# Shaping a minibinder against a bacterial DUF3224 protein

The target is a bacterial DUF3224 domain-containing protein.

Target sequence: MKATARFDVTGWDETPYGEEGDGPHLSEALVVKEYRGDLEGAARARVLMCRADREGPLQDAGYIASERVAGRLAGREGTFVLQHWGIAAAGSPPRTAGHVVPGSGTGELAGLSGTMEIGVDADGRHTLDLEYRIDQRP

Starting binder: SKEEIIEAFIKDLPEKASEIYTKYKESGDKESFVKEVRELFDRLVKKHGLDPEEVEKILNFAIYQSLNAFDGEPPIKP

Predicted structure:
Amino acid sequence: MKATARFDVTGWDETPYGEEGDGPHLSEALVVKEYRGDLEGAARARVLMCRADREGPLQDAGYIASERVAGRLAGREGTFVLQHWGIAAAGSPPRTAGHVVPGSGTGELAGLSGTMEIGVDADGRHTLDLEYRIDQRP
Amino acid sequence: SKEEIIEAFIKDLPEKASEIYTKYKESGDKESFVKEVRELFDRLVKKHGLDPEEVEKILNFAIYQSLNAFDGEPPIKP
Repeated sequence: MKATARFDVTGWDETPYGEEGDGPHLSEALVVKEYRGDLEGAARARVLMCRADREGPLQDAGYIASERVAGRLAGREGTFVLQHWGIAAAGSPPRTAGHVVPGSGTGELAGLSGTMEIGVDADGRHTLDLEYRIDQRP
Repeated sequence: SKEEIIEAFIKDLPEKASEIYTKYKESGDKESFVKEVRELFDRLVKKHGLDPEEVEKILNFAIYQSLNAFDGEPPIKP
């Protein structure tokens, strides 16, 4: 099954960590998101981010995130956890990937599993693409 | 191969988009920036014989990252 959603980042609380002086910028963040579309709900993510120490577009950067979503997926209400990552590198395609953590689904989302990708559409809006199944095995 | 053609496209786009960004960064003219990058994308897609729909995500990300740079924001958001 496939689900598509857009999201807004409604909170961003970022703190530098573990590094002083020259070199890449390292930070951790609490990120609050609102999903709309085939997924409707709110999420909170804990993120570790690394950005190259340079300015301008197409900057080298990466993140890893663990994100708890509470809401409704294709009419099913519950919570679940996404764990995902992304890289941006000049001269390479941007890549994101992730998954539903097995066993993390609750409520009507018990048994949820899948893979995911984060993107940006032509209007500059953030997108989530989720390829999922709901396994109701005893 | 198609993967090799996409790789060549990706090497061309970031370099030239960065030049366009530099042209407009002091004025903050995001609209002209996006227009010129879109024109560049169209030319490079034709040059490499690509289907624009298959590489549209690369364009969208390049524009998004560049617009963030105009505003001093991170290049990707989870």

Every structure and binding effect described here is a computed prediction, and none is an experimental finding.

## 1. Gln65Tyr

Should the binder carry Gln65Tyr, its predicted affinity will probably fall. Gln65, in the binder's third helix, rests against target Pro57 and Leu58 and hydrogen-bonds to the backbone of Leu58 and Gln59. Tyrosine cannot be placed reliably, though a bulky ring may struggle to reproduce the amide's bonds. The starting design remains the baseline.

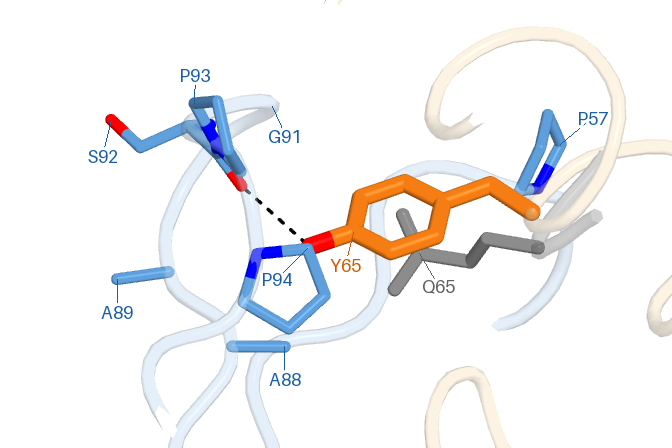
Gln65Tyr near target Pro57, Ser92 and Pro94, with the old side chain gray, the new one orange and target residues blue. Throughout, dashed lines are the polar contacts of just the one model drawn; only those that persist from model to model count as bonds in the text.

## 2. Pro78Trp

The binder is altered by Pro78Trp, and its modelled grip stays about the same. Pro78 ends the binder's tail loop, touching target Trp12, Val47 and Tyr63. Tryptophan keeps Tyr63 and a backbone hydrogen bond to target Lys33, while trading the other contacts for Met49. One hydrophobic contact may compensate for another, and the baseline is unchanged.

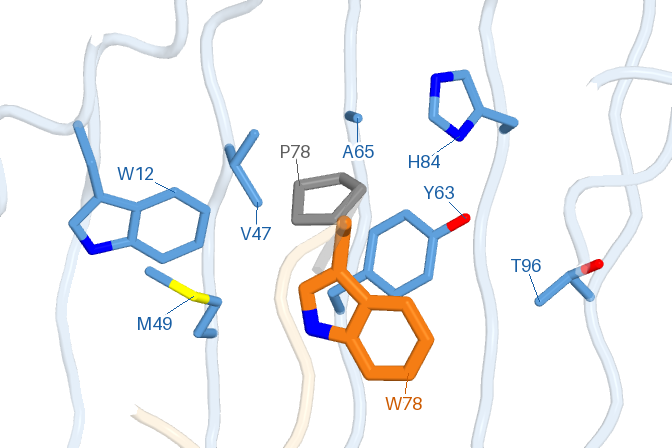
Pro78Trp among target Trp12, Val47, Met49 and Tyr63.

## 3. Pro74Ser

With Pro74Ser, predicted affinity stays roughly where it was. This tail position leaves target Met49 and Arg51 for Trp12, while binder Ala17 and Ile58 reach target Pro57 and Pro93, respectively. The proline ring seems dispensable here, but serine is not carried forward.

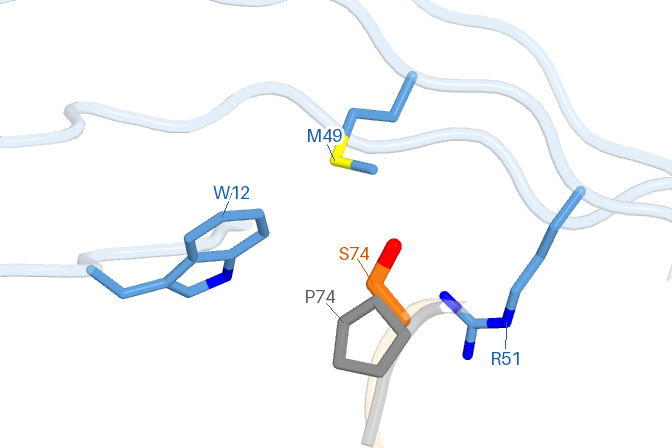
Pro74Ser beside target Trp12, Met49 and Arg51.

## 4. Pro75Asp

The computed effect of Pro75Asp is reduced target engagement relative to the baseline. In the binder's tail, Pro75 lies against target Arg51, Gln59 and Ala61. The aspartate's position is uncertain, so a salt bridge to that arginine cannot be assumed. Proline, which is retained, may help by stiffening the loop.

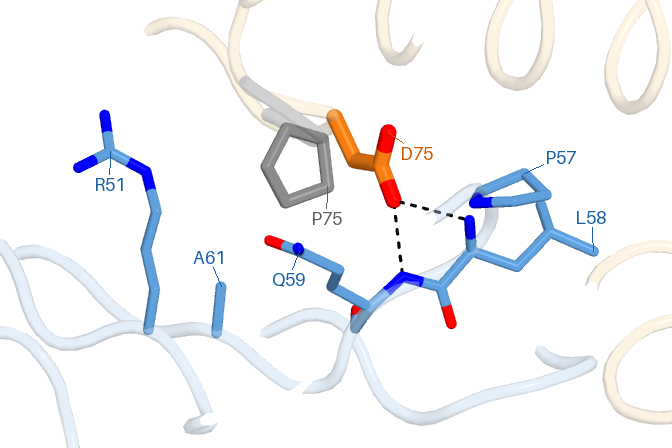
Pro75Asp near target Arg51, Gln59 and Ala61.

## 5. Pro14Tyr

The Pro14Tyr mutant is set against the baseline, and its predicted binding is superior. In the binder's first helix, proline touches target Leu58, whereas tyrosine lies along the target loop of Gly91, Ser92 and Pro93. Binder Phe61 also gains target Gly119, and binder Gln65 gains Pro94. The broad ring plausibly covers the loop well, and removing proline may steady the helix. This becomes the baseline.

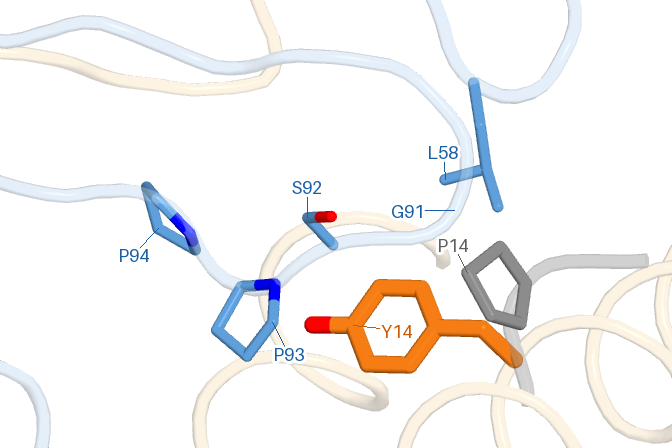
Pro14Tyr with target Leu58, Gly91, Ser92 and Pro93.

## 6. Pro75Leu/Pro78Ile

The thing to know about Pro75Leu/Pro78Ile is that it greatly weakens the modelled interaction. In the baseline's tail, Pro75 meets target Gln59, Ala61 and Ala88, and Pro78 meets target Trp12, Val47 and Tyr63. Neither replacement settles into a dependable position. Hydrophobicity alone seems insufficient, though the blame cannot be divided between the two. Both prolines stay.

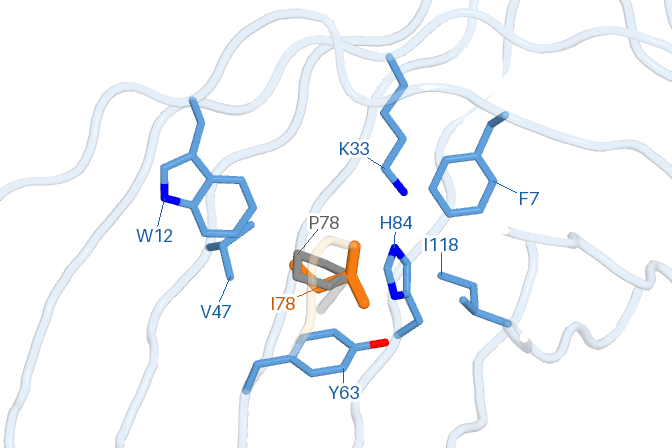
Pro78Ile among target Trp12, Val47 and Tyr63.

## 7. Glu73Asp/Lys77Arg

Should the binder carry Glu73Asp/Lys77Arg, its affinity is expected to fall. Both tail replacements preserve charge. Glu73 only grazes target Arg51 and Gln59, and the shorter aspartate makes no lasting contact. Arginine at 77 leans on target Trp12 just as lysine does. These small differences do not explain the loss, and the pair is dropped.

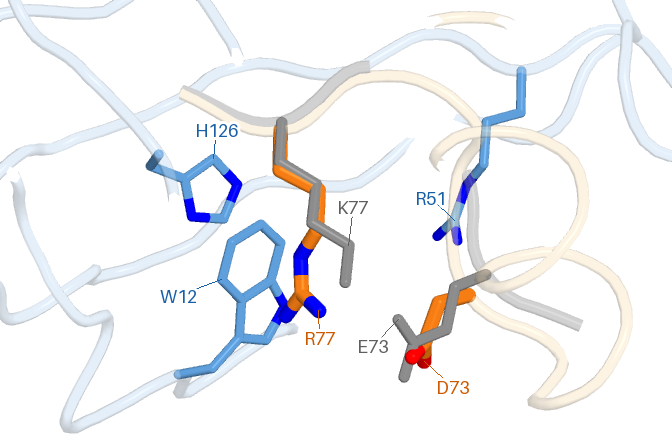
Glu73Asp/Lys77Arg near target Trp12, Arg51 and His126.

## 8. Ser18Glu/Ser66Tyr

The binder is altered by Ser18Glu/Ser66Tyr, and its predicted grip tightens greatly. Ser18, in the first helix, only brushes target Leu58, and Ser66, in the third, has no consistent partner. Now Glu18 reaches target Pro57, while Tyr66 covers both Pro57 and Leu58. Binder Arg38 and Gln65 gain hydrogen bonds to the target backbone at Ala122 and Ser92, respectively, although some tail contacts disappear.

Longer side chains probably bury a hydrophobic patch that the serines leave open. Their separate contributions are unknown, and both enter the baseline.

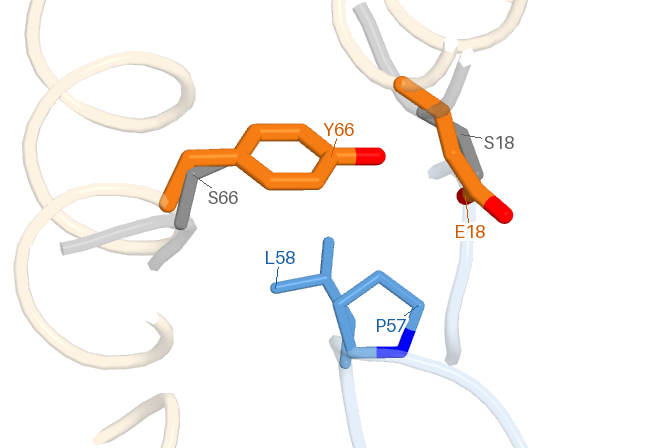
Ser18Glu/Ser66Tyr beside target Pro57 and Leu58.

## 9. Phe61Trp/Ile76Val

With Phe61Trp/Ile76Val, computed affinity rises. In the third helix, tryptophan keeps phenylalanine's target partners: Pro93, Pro94, Gly119 and Val120. In the tail, valine keeps target Tyr63, Ala88 and Pro94 but gives up Gly86 and Ile87. The larger ring may fill its site better, or the smaller valine may fit more easily, but the contacts do not settle it. Both are carried forward.

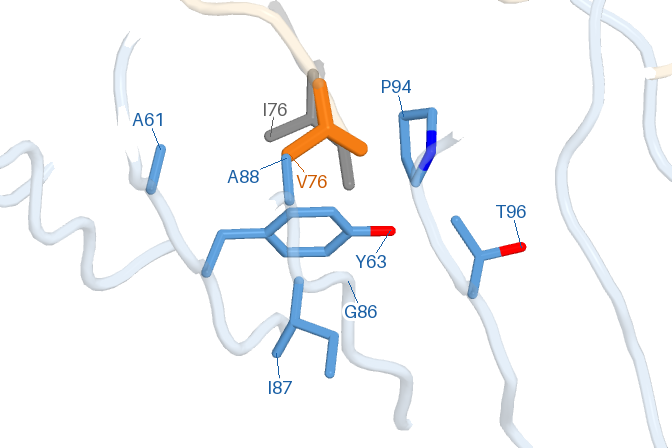
Ile76Val among target Tyr63, Gly86, Ala88 and Pro94.

## 10. Arg38Gly/Pro78Ala

The predicted effect of Arg38Gly/Pro78Ala is weaker target engagement. Glycine removes the hydrogen bond from the binder's second helix to the backbone of target Ala122, and may loosen that helix. At the tail's tip, alanine keeps target Val47 and Tyr63 and adds a backbone hydrogen bond to Lys33, but loses Trp12. Either replacement could be responsible, and neither is kept.

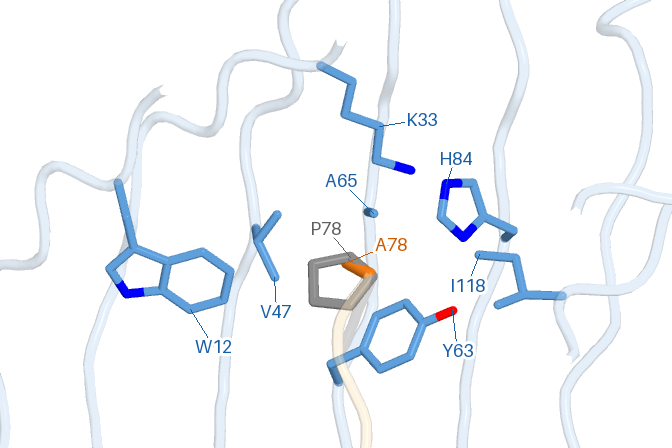
Pro78Ala near target Trp12, Lys33, Val47 and Tyr63.

## 11. Asn60Tyr/Tyr66Asn

Set against the baseline, the Asn60Tyr/Tyr66Asn mutant shows inferior modelled binding. Both positions lie in the third helix. Tyr60 touches target Val120, Asp121 and Ala122, as asparagine does. Asn66 holds target Pro57 but loses Leu58, as does binder Gln65. Reduced cover of that leucine is a plausible cause, even though binder Glu18 now reaches it. The baseline stands.

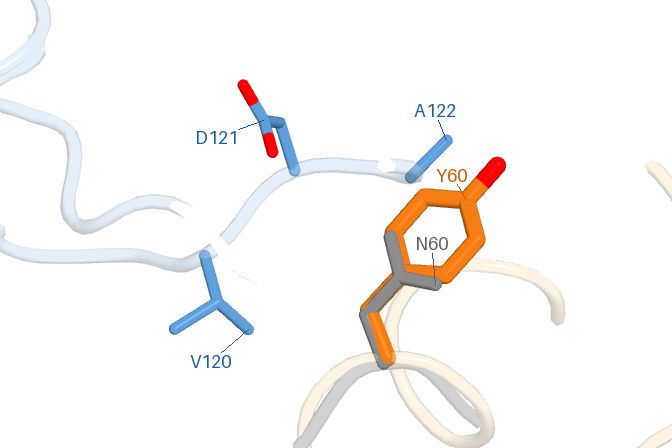
Asn60Tyr beside target Val120, Asp121 and Ala122.

## 12. Ile10His/Pro78Phe

The thing to know about Ile10His/Pro78Phe is that it weakens the predicted interaction. Histidine in the first helix preserves isoleucine's contact with target Pro93. Phe78 keeps target Tyr63 but leaves Trp12 and Val47 for Phe7, Thr96, Ile118 and His126. Binder Pro74 and Pro75 lose contacts, and Gln65 loses its bond to target Ser92. A displaced tail or the more polar histidine could be the cost, and both replacements are dropped.

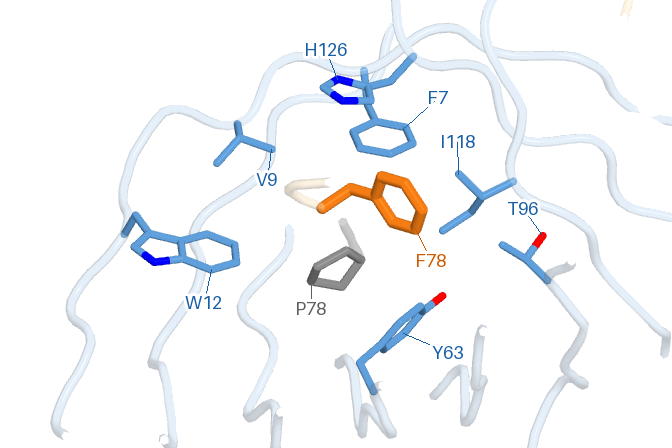
Pro78Phe among target Phe7, Tyr63, Ile118 and His126.

## 13. Asn60Tyr/Tyr66Phe

Should the binder carry Asn60Tyr/Tyr66Phe, its predicted affinity will hold about steady. Position 60 again keeps its partners, and phenylalanine covers target Pro57 and Leu58 as tyrosine does. This mutant differs from mutant 11 only at position 66, which points to Asn66 as the earlier liability. The ring appears to matter more than the hydroxyl. The baseline is unchanged.

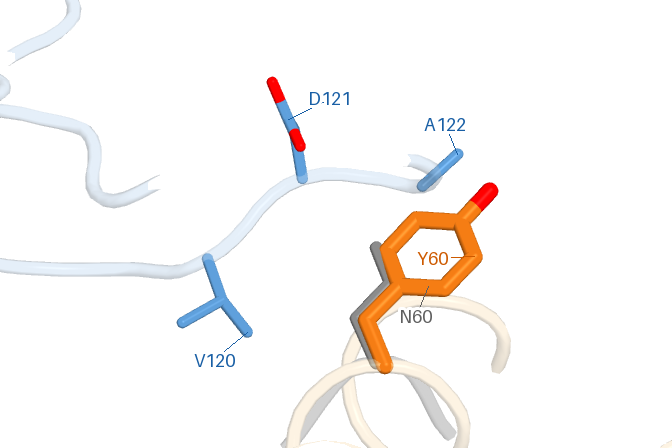
Asn60Tyr with target Val120, Asp121 and Ala122.

## 14. Tyr64Phe

The binder is altered by Tyr64Phe, and its computed grip loosens. Tyr64, in the third helix, sits against target Val120 and His126 and hydrogen-bonds to the histidine. Phenylalanine keeps both neighbours and adds target Gly124, but has no hydroxyl to make the bond. That loss is the likeliest explanation, and tyrosine stays.

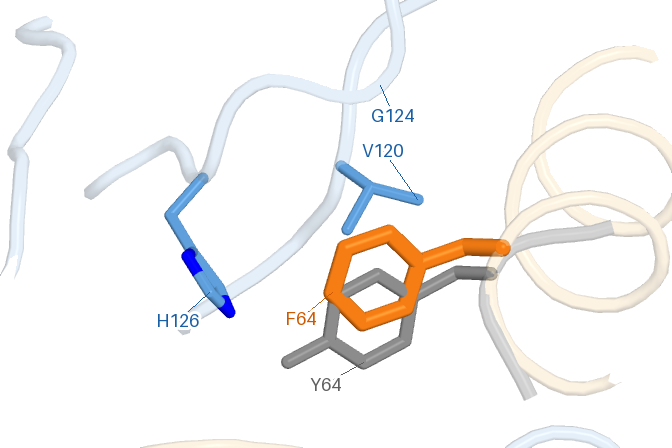
Tyr64Phe near target Val120, Gly124 and His126.

## 15. Tyr66Asn/Pro78Val

With Tyr66Asn/Pro78Val, predicted affinity falls sharply. Asn66 again loses target Leu58. Val78 retains target Tyr63 but exchanges Trp12 and Val47 for His84 and Ile118, and binder Gln65 no longer bonds to target Ser92. The drop exceeds that of mutant 11, hinting that valine adds a cost, although it is not tested alone. Neither replacement is kept.

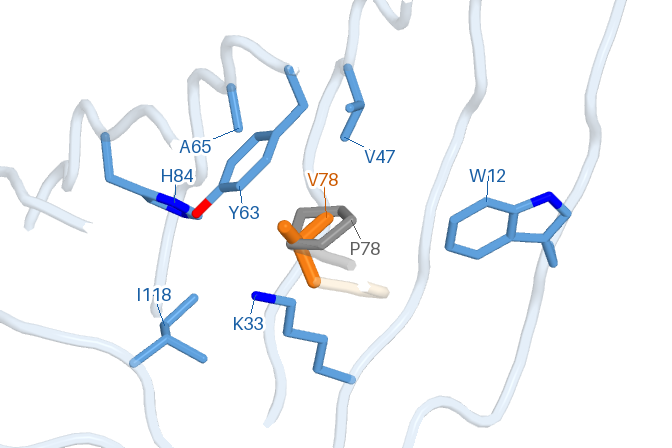
Pro78Val among target Tyr63, His84 and Ile118.

## 16. Tyr14Val/Pro78Val

The modelled effect of Tyr14Val/Pro78Val is a large loss of target engagement. In the first helix, Val14 still touches target Leu58 and Gly91 but falls short of Ser92 and Pro93. Val78 keeps target Tyr63 and gains a backbone hydrogen bond to Lys33, yet loses Trp12 and Val47. Binder Glu18, Asn60 and Gln65 also lose contacts. Thinner packing at two separate sites probably adds up, and the baseline stands.

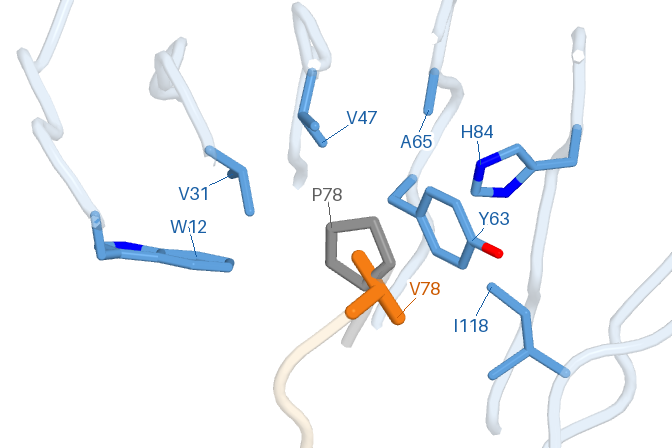
Pro78Val near target Trp12, Val47 and Tyr63.

## What this target wants from a binder

The best design is mutant 9, which carries Pro14Tyr/Ser18Glu/Phe61Trp/Ser66Tyr/Ile76Val. It is predicted to bind far better than the start, with a confidently modelled interface.

Final sequence: SKEEIIEAFIKDLYEKAEEIYTKYKESGDKESFVKEVRELFDRLVKKHGLDPEEVEKILNWAIYQYLNAFDGEPPVKP

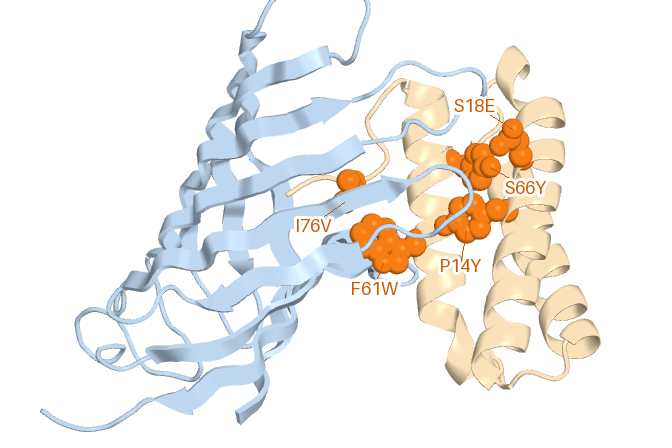
The final complex, with the target pale blue, the binder pale orange and side chains that differ from the start as orange spheres.

The predictions favor aromatic rings laid over the target's proline-containing loops. Binder Tyr14 spans target Leu58 and Gly91 to Pro93, while tyrosine or phenylalanine at binder position 66 covers target Pro57 and Leu58. Binder Trp61 lies against target Pro93, Pro94 and Val120, though its benefit is seen only together with Val76. Likewise, binder Glu18 is supported only as part of a pair.

Among polar contacts, the clearest preference is for binder Tyr64, with its hydroxyl bonded to target His126. Binder Gln65 and Arg38 hydrogen-bond to the target backbone and look worth keeping, on weaker evidence.

In the binder's tail, the predictions favor proline at 75, against target Gln59, Ala61 and Ala88, and at 78, against target Trp12, Val47 and Tyr63. Serine at 74 and tryptophan at 78 are each tolerated in the starting design.

They argue against aspartate at binder position 75, phenylalanine at 64, asparagine at 66 and probably tyrosine at 65. Valine at 14, leucine at 75 and alanine, valine, isoleucine or phenylalanine at 78 also call for caution, although each fares poorly only in company with another replacement and is never tried alone.